Mutating an antibody Fv against a bacterial cupin protein

The target was an (S)-ureidoglycine aminohydrolase cupin domain-containing protein from Alphaproteobacteria, possibly a single domain of it. Its site spanned strands and loops, mixing acidic side chains with hydrophobic patches.

Target sequence: MIAFPDIISSSIAAEDWEPFEVGEVHMLRDDGDGKLSAGFWRATPEQAQGSTKVPCHQNEIVYIIHGHLTVETSGGEIHELKAGSCASFLKGSVNTWTVNEPTLEFFVYS

Starting Fv: VH: EVQLQQSGAELVKPGASVKLSCTASGFFLFLGSVHWVKQRPEQGLEWIGRIAQWNDSTKYDPKFQGKATITADTSSNTAYLQLSSLTSEDTAVYYCARRMTFKYWGQGTTLTVSS VL: DIVLTQSQKFMSTSVGDRVSVTCKASQNVGKYFAWYQQKPGQSPKALIYSATKRYSGVPDRFTGSGSGTDFTLTISNVQSEDLAEYFCQQSYTPPHTFGGGTKLEIK

Backbone model:
Amino acid sequence: MIAFPDIISSSIAAEDWEPFEVGEVHMLRDDGDGKLSAGFWRATPEQAQGSTKVPCHQNEIVYIIHGHLTVETSGGEIHELKAGSCASFLKGSVNTWTVNEPTLEFFVYS
Amino acid sequence: EVQLQQSGAELVKPGASVKLSCTASGFFLFLGSVHWVKQRPEQGLEWIGRIAQWNDSTKYDPKFQGKATITADTSSNTAYLQLSSLTSEDTAVYYCARRMTFKYWGQGTTLTVSS
Amino acid sequence: DIVLTQSQKFMSTSVGDRVSVTCKASQNVGKYFAWYQQKPGQSPKALIYSATKRYSGVPDRFTGSGSGTDFTLTISNVQSEDLAEYFCQQSYTPPHTFGGGTKLEIK
């Protein structure tokens, strides 16, 4: 069994983007003790095709590197996330995401 | 440490149904999608379908539409494959795998359908 | 459905050799392409993703190449533990189909 590295690094210049259900993902850390996953997600409005309900199965923090997401809570609250924005999502919430322009984010699941 | 642990072998009669399970340890199973794959000795690997957590949707190969039902229980980090109206053609090893690139595979569950 | 064709079902080689397993897709799949190794009695093990990238822990003697429709897995300096069946897969669009497999024998 190969041990996981103590430190792993990457950047948005990486070439290994995996297809995701919407857009693509480049994982930074996705194995180990099962307490943390993190990576980059990117999508275009065309890939997202309108609004998508996104259930939060884990706590998630995102940071928007560039682009524009609209996130609507189940209670109707609207959050506009643009470059430099971050957001925290609690496990168990269901929110509606709209990708308004080509968007790149860093995310952490915990 | 990091693994997909599948439920044990099943011996079932034609016409019955079975529900196979796939539980992750060491990572979040539902970050992305969970896929099910069928393997028979002379038939190779056949993609059955997947459940995508991000929008909670399922997609199936048309050949398995109506045969297979994929579900998830995120609280237990477990995905399920239910197979209905079993025939001898369903005798196979069934694998679960994570994400589209199939980085992590379960150990497989042998299903034998015999009268 | 995108059909993946591995034209050679069986290949024979010797330790130290270089072998190439080929796979042809019926449609352009870009770099959404992977290779798996399955040793007898085991589940598949991921070798290559995005057509050319090795997973962590995969020996560098395994090299993936190609894009679009024509893909190759090359094993240099073949070792006895490389006795296995090798499968290609496309992840461009569902159903995420597999090639028929190539069984590698070591003489």

Binder residues carry H: or L: for the heavy or light chain, and target residues have no prefix. Numbering is sequential along each chain rather than by an antibody scheme. All structures and outcomes here were computed, and none was checked by experiment.

Candidate 1 combined H:L31W and H:M100I. The CDR-H1 leucine had rested against M27, F107 and Y109, and the CDR-H3 methionine against P19 and F20. The pair was predicted to be severely damaging. No reliable binding pose emerged, so contacts could not explain why.

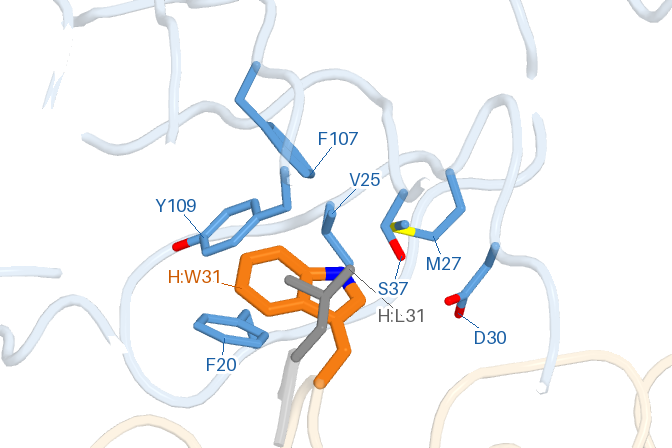
H:L31W near M27, F107 and Y109, with the old side chain gray, the new one orange and target residues blue. In every panel, a dashed line is a polar contact in that particular model; the discussion ignores those that don't recur across predictions.

Candidate 2 made H:F30W in CDR-H1, where phenylalanine had no consistent contact. Predicted affinity decreased. The tryptophan reached H57, which by itself did not account for the loss.

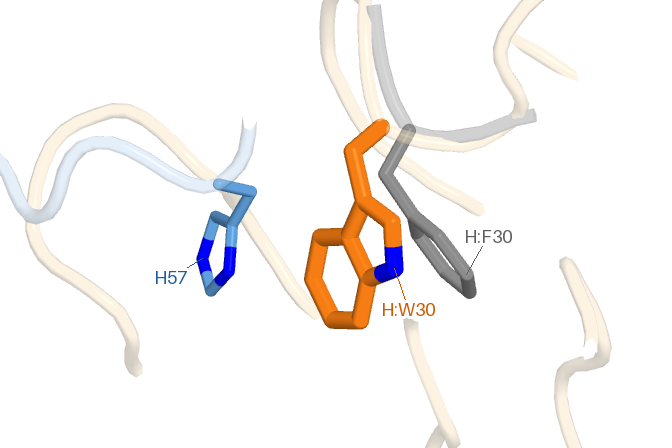
H:F30W beside target H57.

Candidate 3 paired H:L31G, removing the leucine that met M27, F107 and Y109, with H:G32S, at a glycine that grazed F20. Predicted affinity decreased sharply, and the Fv could not be placed with confidence. Lost hydrophobic contact or an altered loop shape may have been responsible.

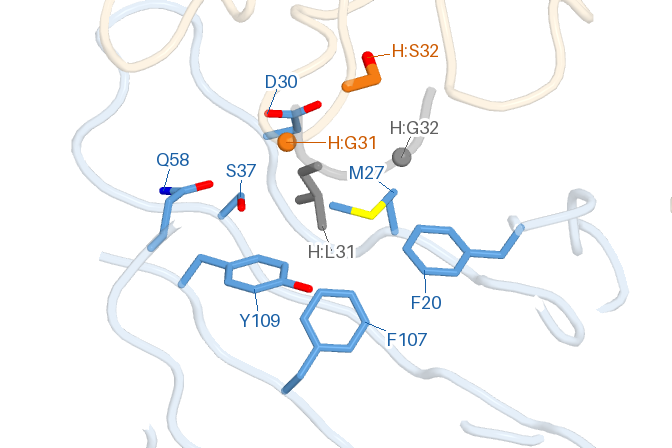
H:L31G and H:G32S near F20, M27, F107 and Y109.

Candidate 4 carried H:F28Y and L:S50E. The CDR-H1 phenylalanine had lain against K35, L36, S37, Q58, Y109 and S110, while the CDR-L2 serine brushed W17. This was predicted to be damaging. Tyrosine kept only Q58 and Y109, and the glutamate sat near E24, so poorer packing and charge repulsion were both plausible causes.

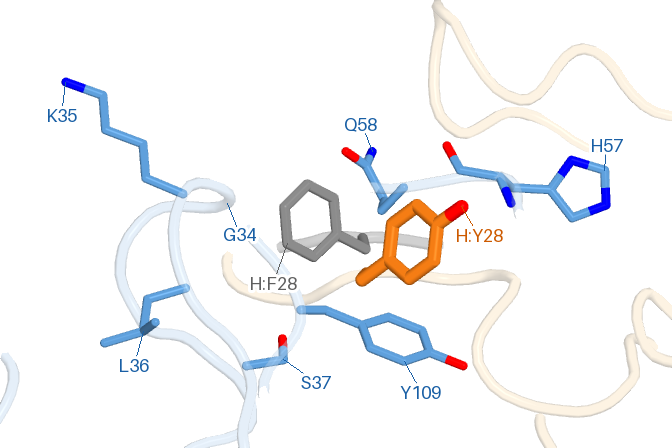
H:F28Y among K35, L36, S37, Q58 and Y109.

Candidate 5 introduced H:W54I in CDR-H2, where tryptophan had contacted F20, V22, W41, T52, V54 and W97. Predicted affinity increased, and this replaced the start as the running best. Isoleucine covered just E21, V22 and T52, but H:Q53 and H:N55 gained hydrogen bonds to the backbones of P55 and K53, respectively. The smaller residue probably let the loop settle against that strand.

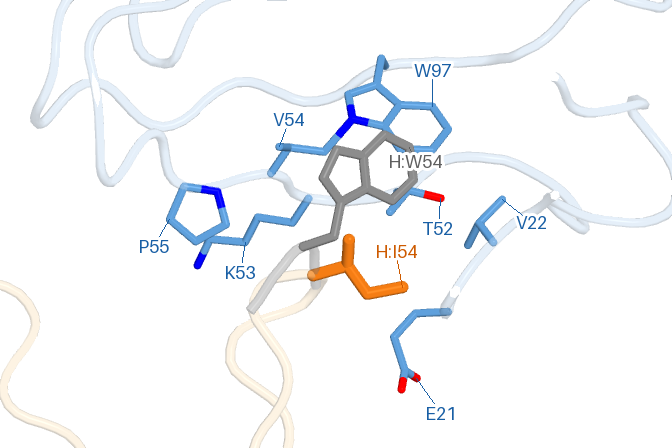
H:W54I with E21, V22, T52, K53 and P55.

Candidate 6 added H:F30W and H:Q53L. The phenylalanine had skimmed H57, while the CDR-H2 glutamine leaned on H57 and hydrogen-bonded to the P55 backbone. A large decrease in predicted affinity followed. Tryptophan met H57, Q58 and Y109, and leucine made a backbone hydrogen bond to H57. The P55 bond disappeared, as did a backbone bond between H:G26 and target G32, and these losses may have outweighed the gains.

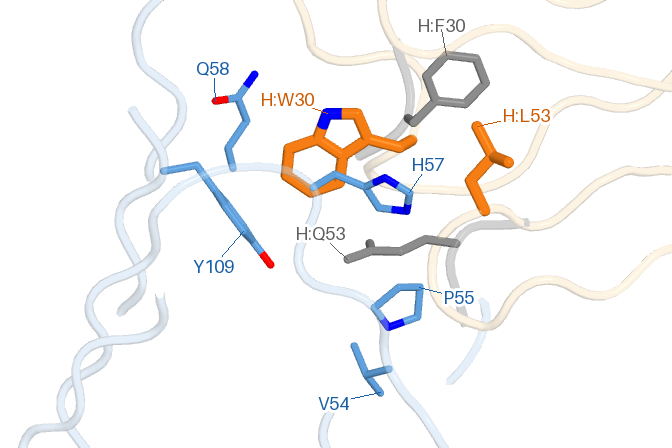
H:Q53L and H:F30W near P55, H57, Q58 and Y109.

Candidate 7 joined H:F30W, at the same lightly engaged position, to H:N55I in CDR-H2. The asparagine had touched T52 and hydrogen-bonded to the K53 backbone. The combination was predicted to be advantageous, and both mutations joined H:W54I in the running best. Isoleucine lay against E21 and T52, tryptophan spread across H57, Q58 and Y109, and the H:G26 backbone gained a hydrogen bond to D33. Since H:F30W had fared poorly before, H:N55I may have supplied the gain or helped the tryptophan fit, but it was never tested alone.

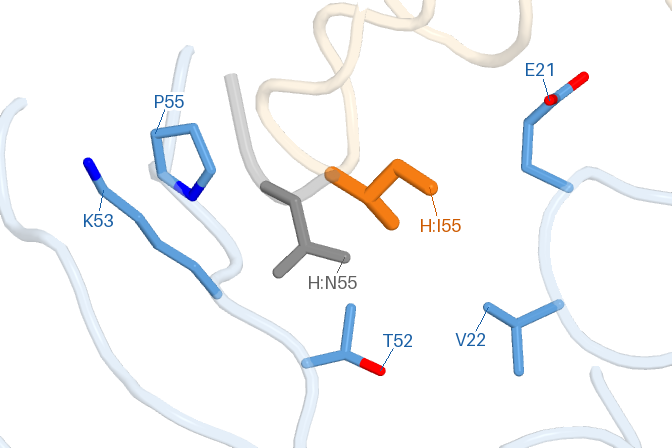
H:N55I beside E21, T52 and K53.

Candidate 8 made H:Q53I and L:Y49L. The glutamine by then had a backbone hydrogen bond to H57, and the framework tyrosine rested on E18. Predicted affinity decreased steeply. Isoleucine kept the H57 bond, but leucine only brushed W17 and P19, and the salt bridge from H:D56 to K53 vanished. Either the missing aromatic ring or a branched residue straining CDR-H2 could have contributed.

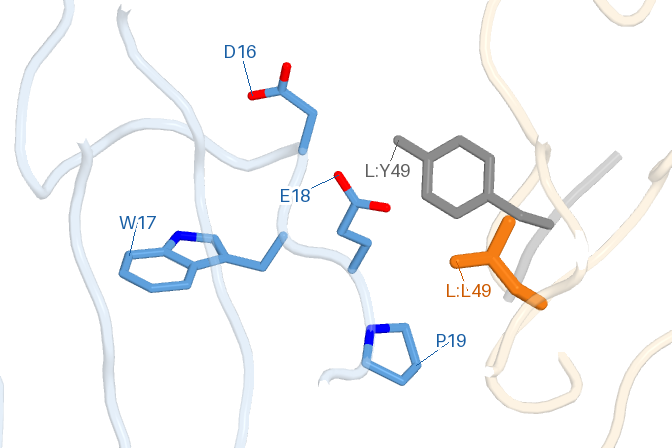
L:Y49L near W17, E18 and P19.

Candidate 9 combined H:G32Y and H:M100V. The glycine had lightly touched F20 and E21, and the methionine had sat firmly against both. Together they were predicted to be highly damaging. Tyrosine contacted and hydrogen-bonded to D30, and valine met E18, F20 and V25. Meanwhile H:G26 lost D33 and H:R99 lost F20, suggesting that the loops had been displaced.

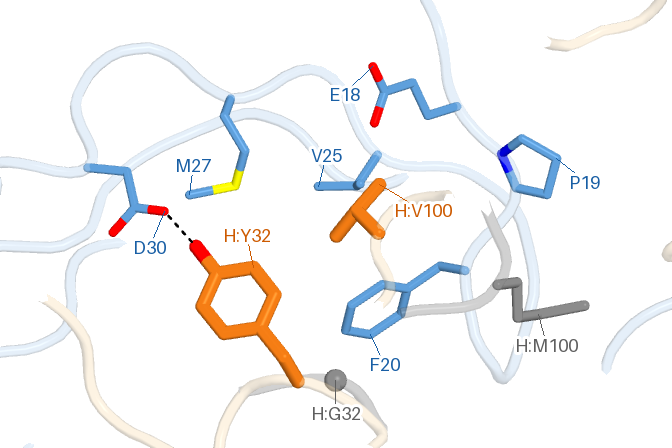
H:M100V and H:G32Y near E18, F20, V25 and D30, with the old binder laid onto the new pose.

Candidate 10 put H:G32Y, beside F20 and E21, with H:K103R, at a CDR-H3 lysine lacking a stable partner. Predicted affinity again decreased greatly. Tyrosine bonded to D30, arginine scarcely reached E18, and H:R99 came away from F20 and M27. Crowding by the shared tyrosine was a likely cause.

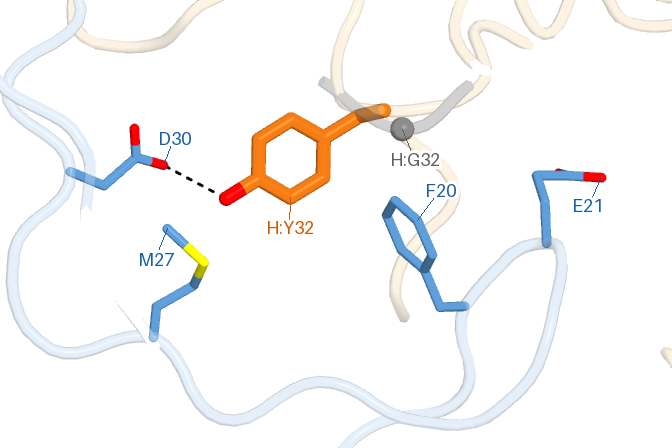
H:G32Y with F20, E21, M27 and D30.

Candidate 11 coupled H:G32Y with H:T101S in CDR-H3, where threonine had hydrogen-bonded to E18 and touched P19. The result was predicted to be very damaging. Tyrosine found D30 once more, while serine kept only a glancing contact with E18. Threonine's methyl group may have helped position its hydroxyl, though this pairing could not show that.

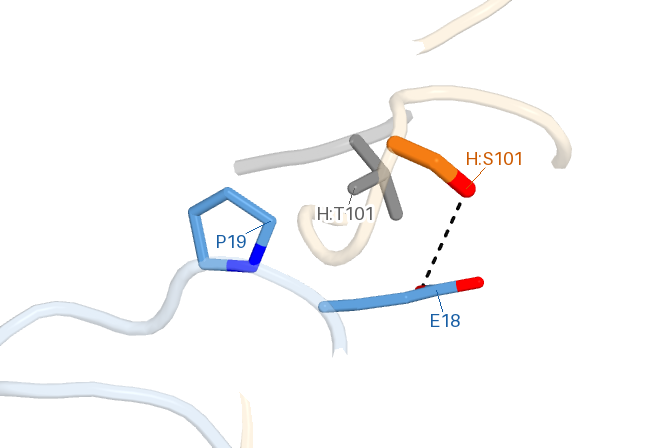
H:T101S beside E18 and P19.

Candidate 12 tested H:M100V alone, at the methionine lying against F20 and E21. It was predicted to be tolerated, and the running best stayed as it was. Valine contacted P19 and F20, and a new salt bridge from H:K103 to E18 perhaps offset the lost H:T101 hydrogen bond. A smaller hydrophobic residue apparently sufficed here.

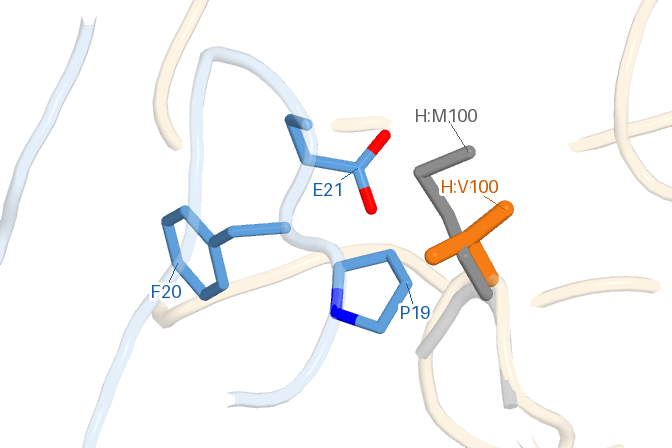
H:M100V near P19, F20 and E21.

Candidate 13 tested H:G32Y alone, at the glycine bordering F20 and E21. Predicted affinity decreased markedly. Despite the tyrosine's hydrogen bond to D30, H:T74 lost H57, and H:G26 lost D33, as it had in every candidate with this mutation. The position probably needed glycine's small size or backbone freedom, which would also explain candidates 9 to 11.

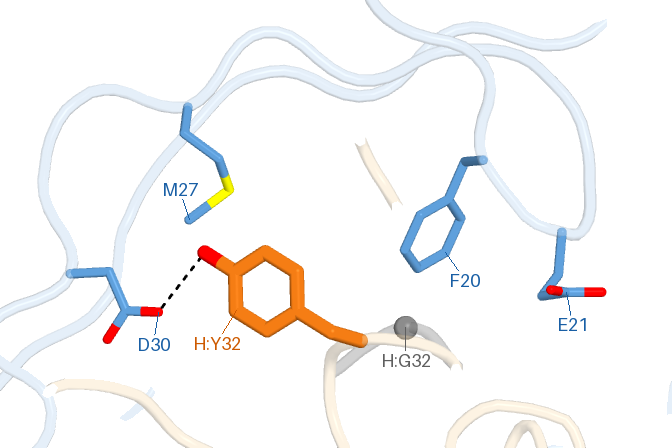
H:G32Y among F20, E21, M27 and D30.

Candidate 14 made L:H96F in CDR-L3, where histidine had no lasting contact with the target. Predicted affinity was essentially unchanged, and the mutation was not kept. Phenylalanine found no partner either, consistent with a position outside the interface.

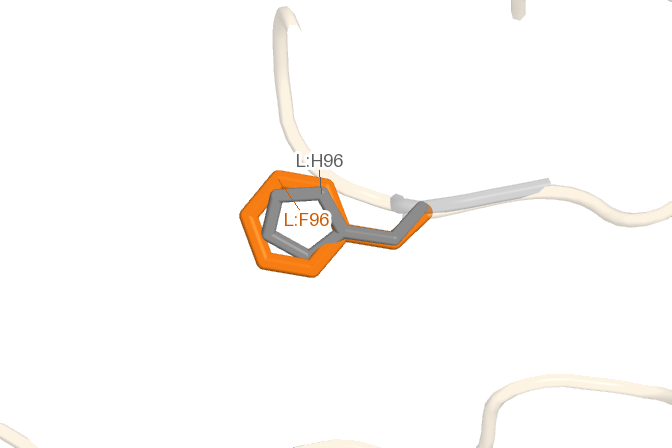
L:H96F, with no target residue close enough to draw.

Candidate 15 paired H:Q53L, at the glutamine whose backbone bonded to H57, with L:F33L, at a CDR-L1 residue without regular target contact. The pair was predicted to be tolerated but was not carried forward. The backbone bond survived and L:L33 stayed unengaged. Hydrogen bonds from H:T74 and H:T101 dropped out at little apparent cost.

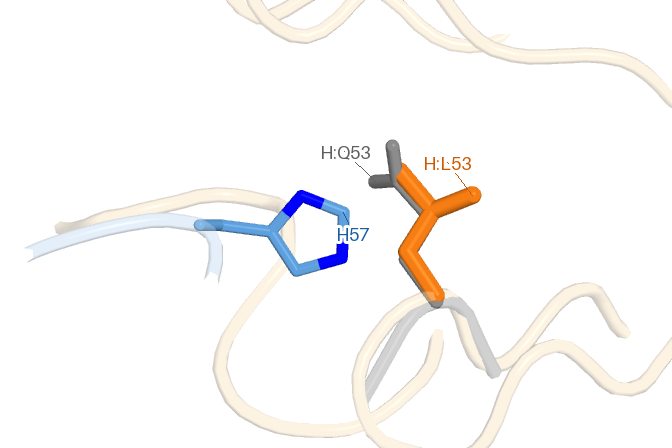
H:Q53L beside target H57.

Candidate 16 introduced H:F27D in CDR-H1, where phenylalanine had just reached D30 and D33. The decrease in predicted affinity was large. Aspartate hydrogen-bonded to S37 but placed a negative charge near D30, which lost its salt bridge with H:R98. Repulsion at this acidic patch was the likeliest reason.

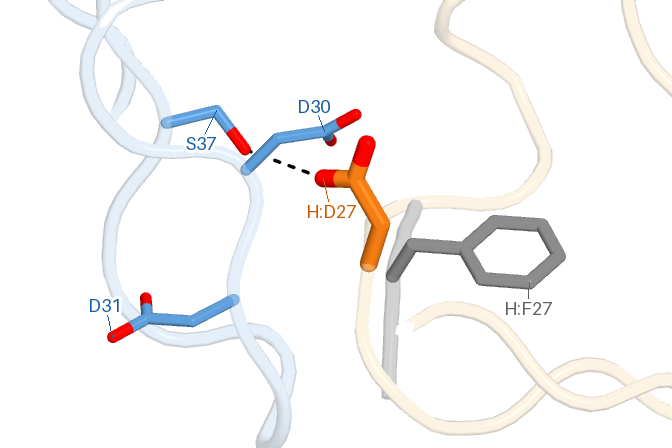
H:F27D near D30, D31 and S37.

Candidate 17 made H:Q53L alone, at the glutamine bonded through its backbone to H57. Predicted affinity held about level, leaving the running best in place. Leucine preserved that bond, although H:T74 lost its own hydrogen bond to H57. The contrast with candidate 6 may reflect context, since glutamine there had also bonded to P55 and so had more to lose.

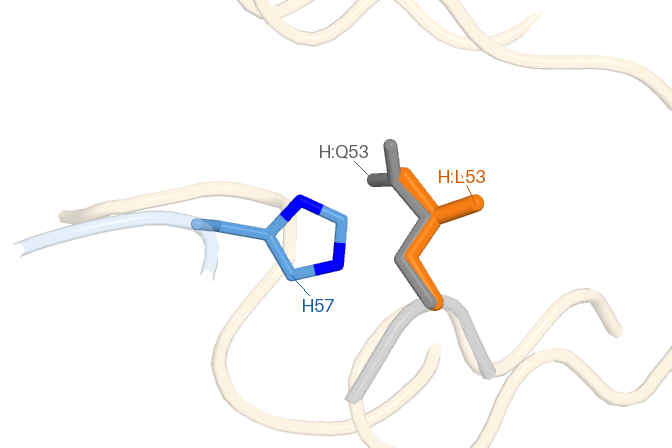
H:Q53L shown with target H57.

The overall best was candidate 7, carrying H:F30W, H:W54I and H:N55I. Its interface was confidently modelled, and its predicted affinity was far above that of the start.

Final Fv: VH: EVQLQQSGAELVKPGASVKLSCTASGFFLWLGSVHWVKQRPEQGLEWIGRIAQIIDSTKYDPKFQGKATITADTSSNTAYLQLSSLTSEDTAVYYCARRMTFKYWGQGTTLTVSS VL: DIVLTQSQKFMSTSVGDRVSVTCKASQNVGKYFAWYQQKPGQSPKALIYSATKRYSGVPDRFTGSGSGTDFTLTISNVQSEDLAEYFCQQSYTPPHTFGGGTKLEIK

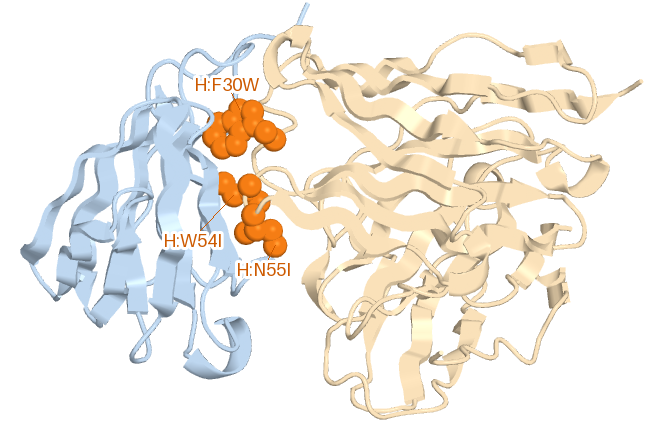
The final complex, with the target pale blue, the binder pale orange and the side chains changed from the start as orange spheres.

For this target, the predictions favored an interface carried mainly by the heavy chain. In CDR-H2 they favored medium-sized aliphatic residues, H:I54 and H:I55, over F20, E21 and T52. In CDR-H1, aromatic H:F28 and H:W30 and aliphatic H:L31 covered the surface around S37, H57, Q58 and Y109, although the tryptophan was part of a gain only alongside H:I54 and H:I55. Either methionine or valine served at H:100 against F20, and H:53 accepted leucine once its contact ran through the backbone.

Complementary charges surrounded that packing: H:R98 and H:R99 with D30, H:R50 with E21, and H:D56 with K53, though none was mutated to test its role. H:T101 and L:Y49 engaged E18. The predictions favored keeping glycine at H:32 and avoiding negative charge near D30, and possibly near E24. They also argued, less firmly because the mutations came in pairs, against resizing H:L31 or replacing H:F28 or L:Y49.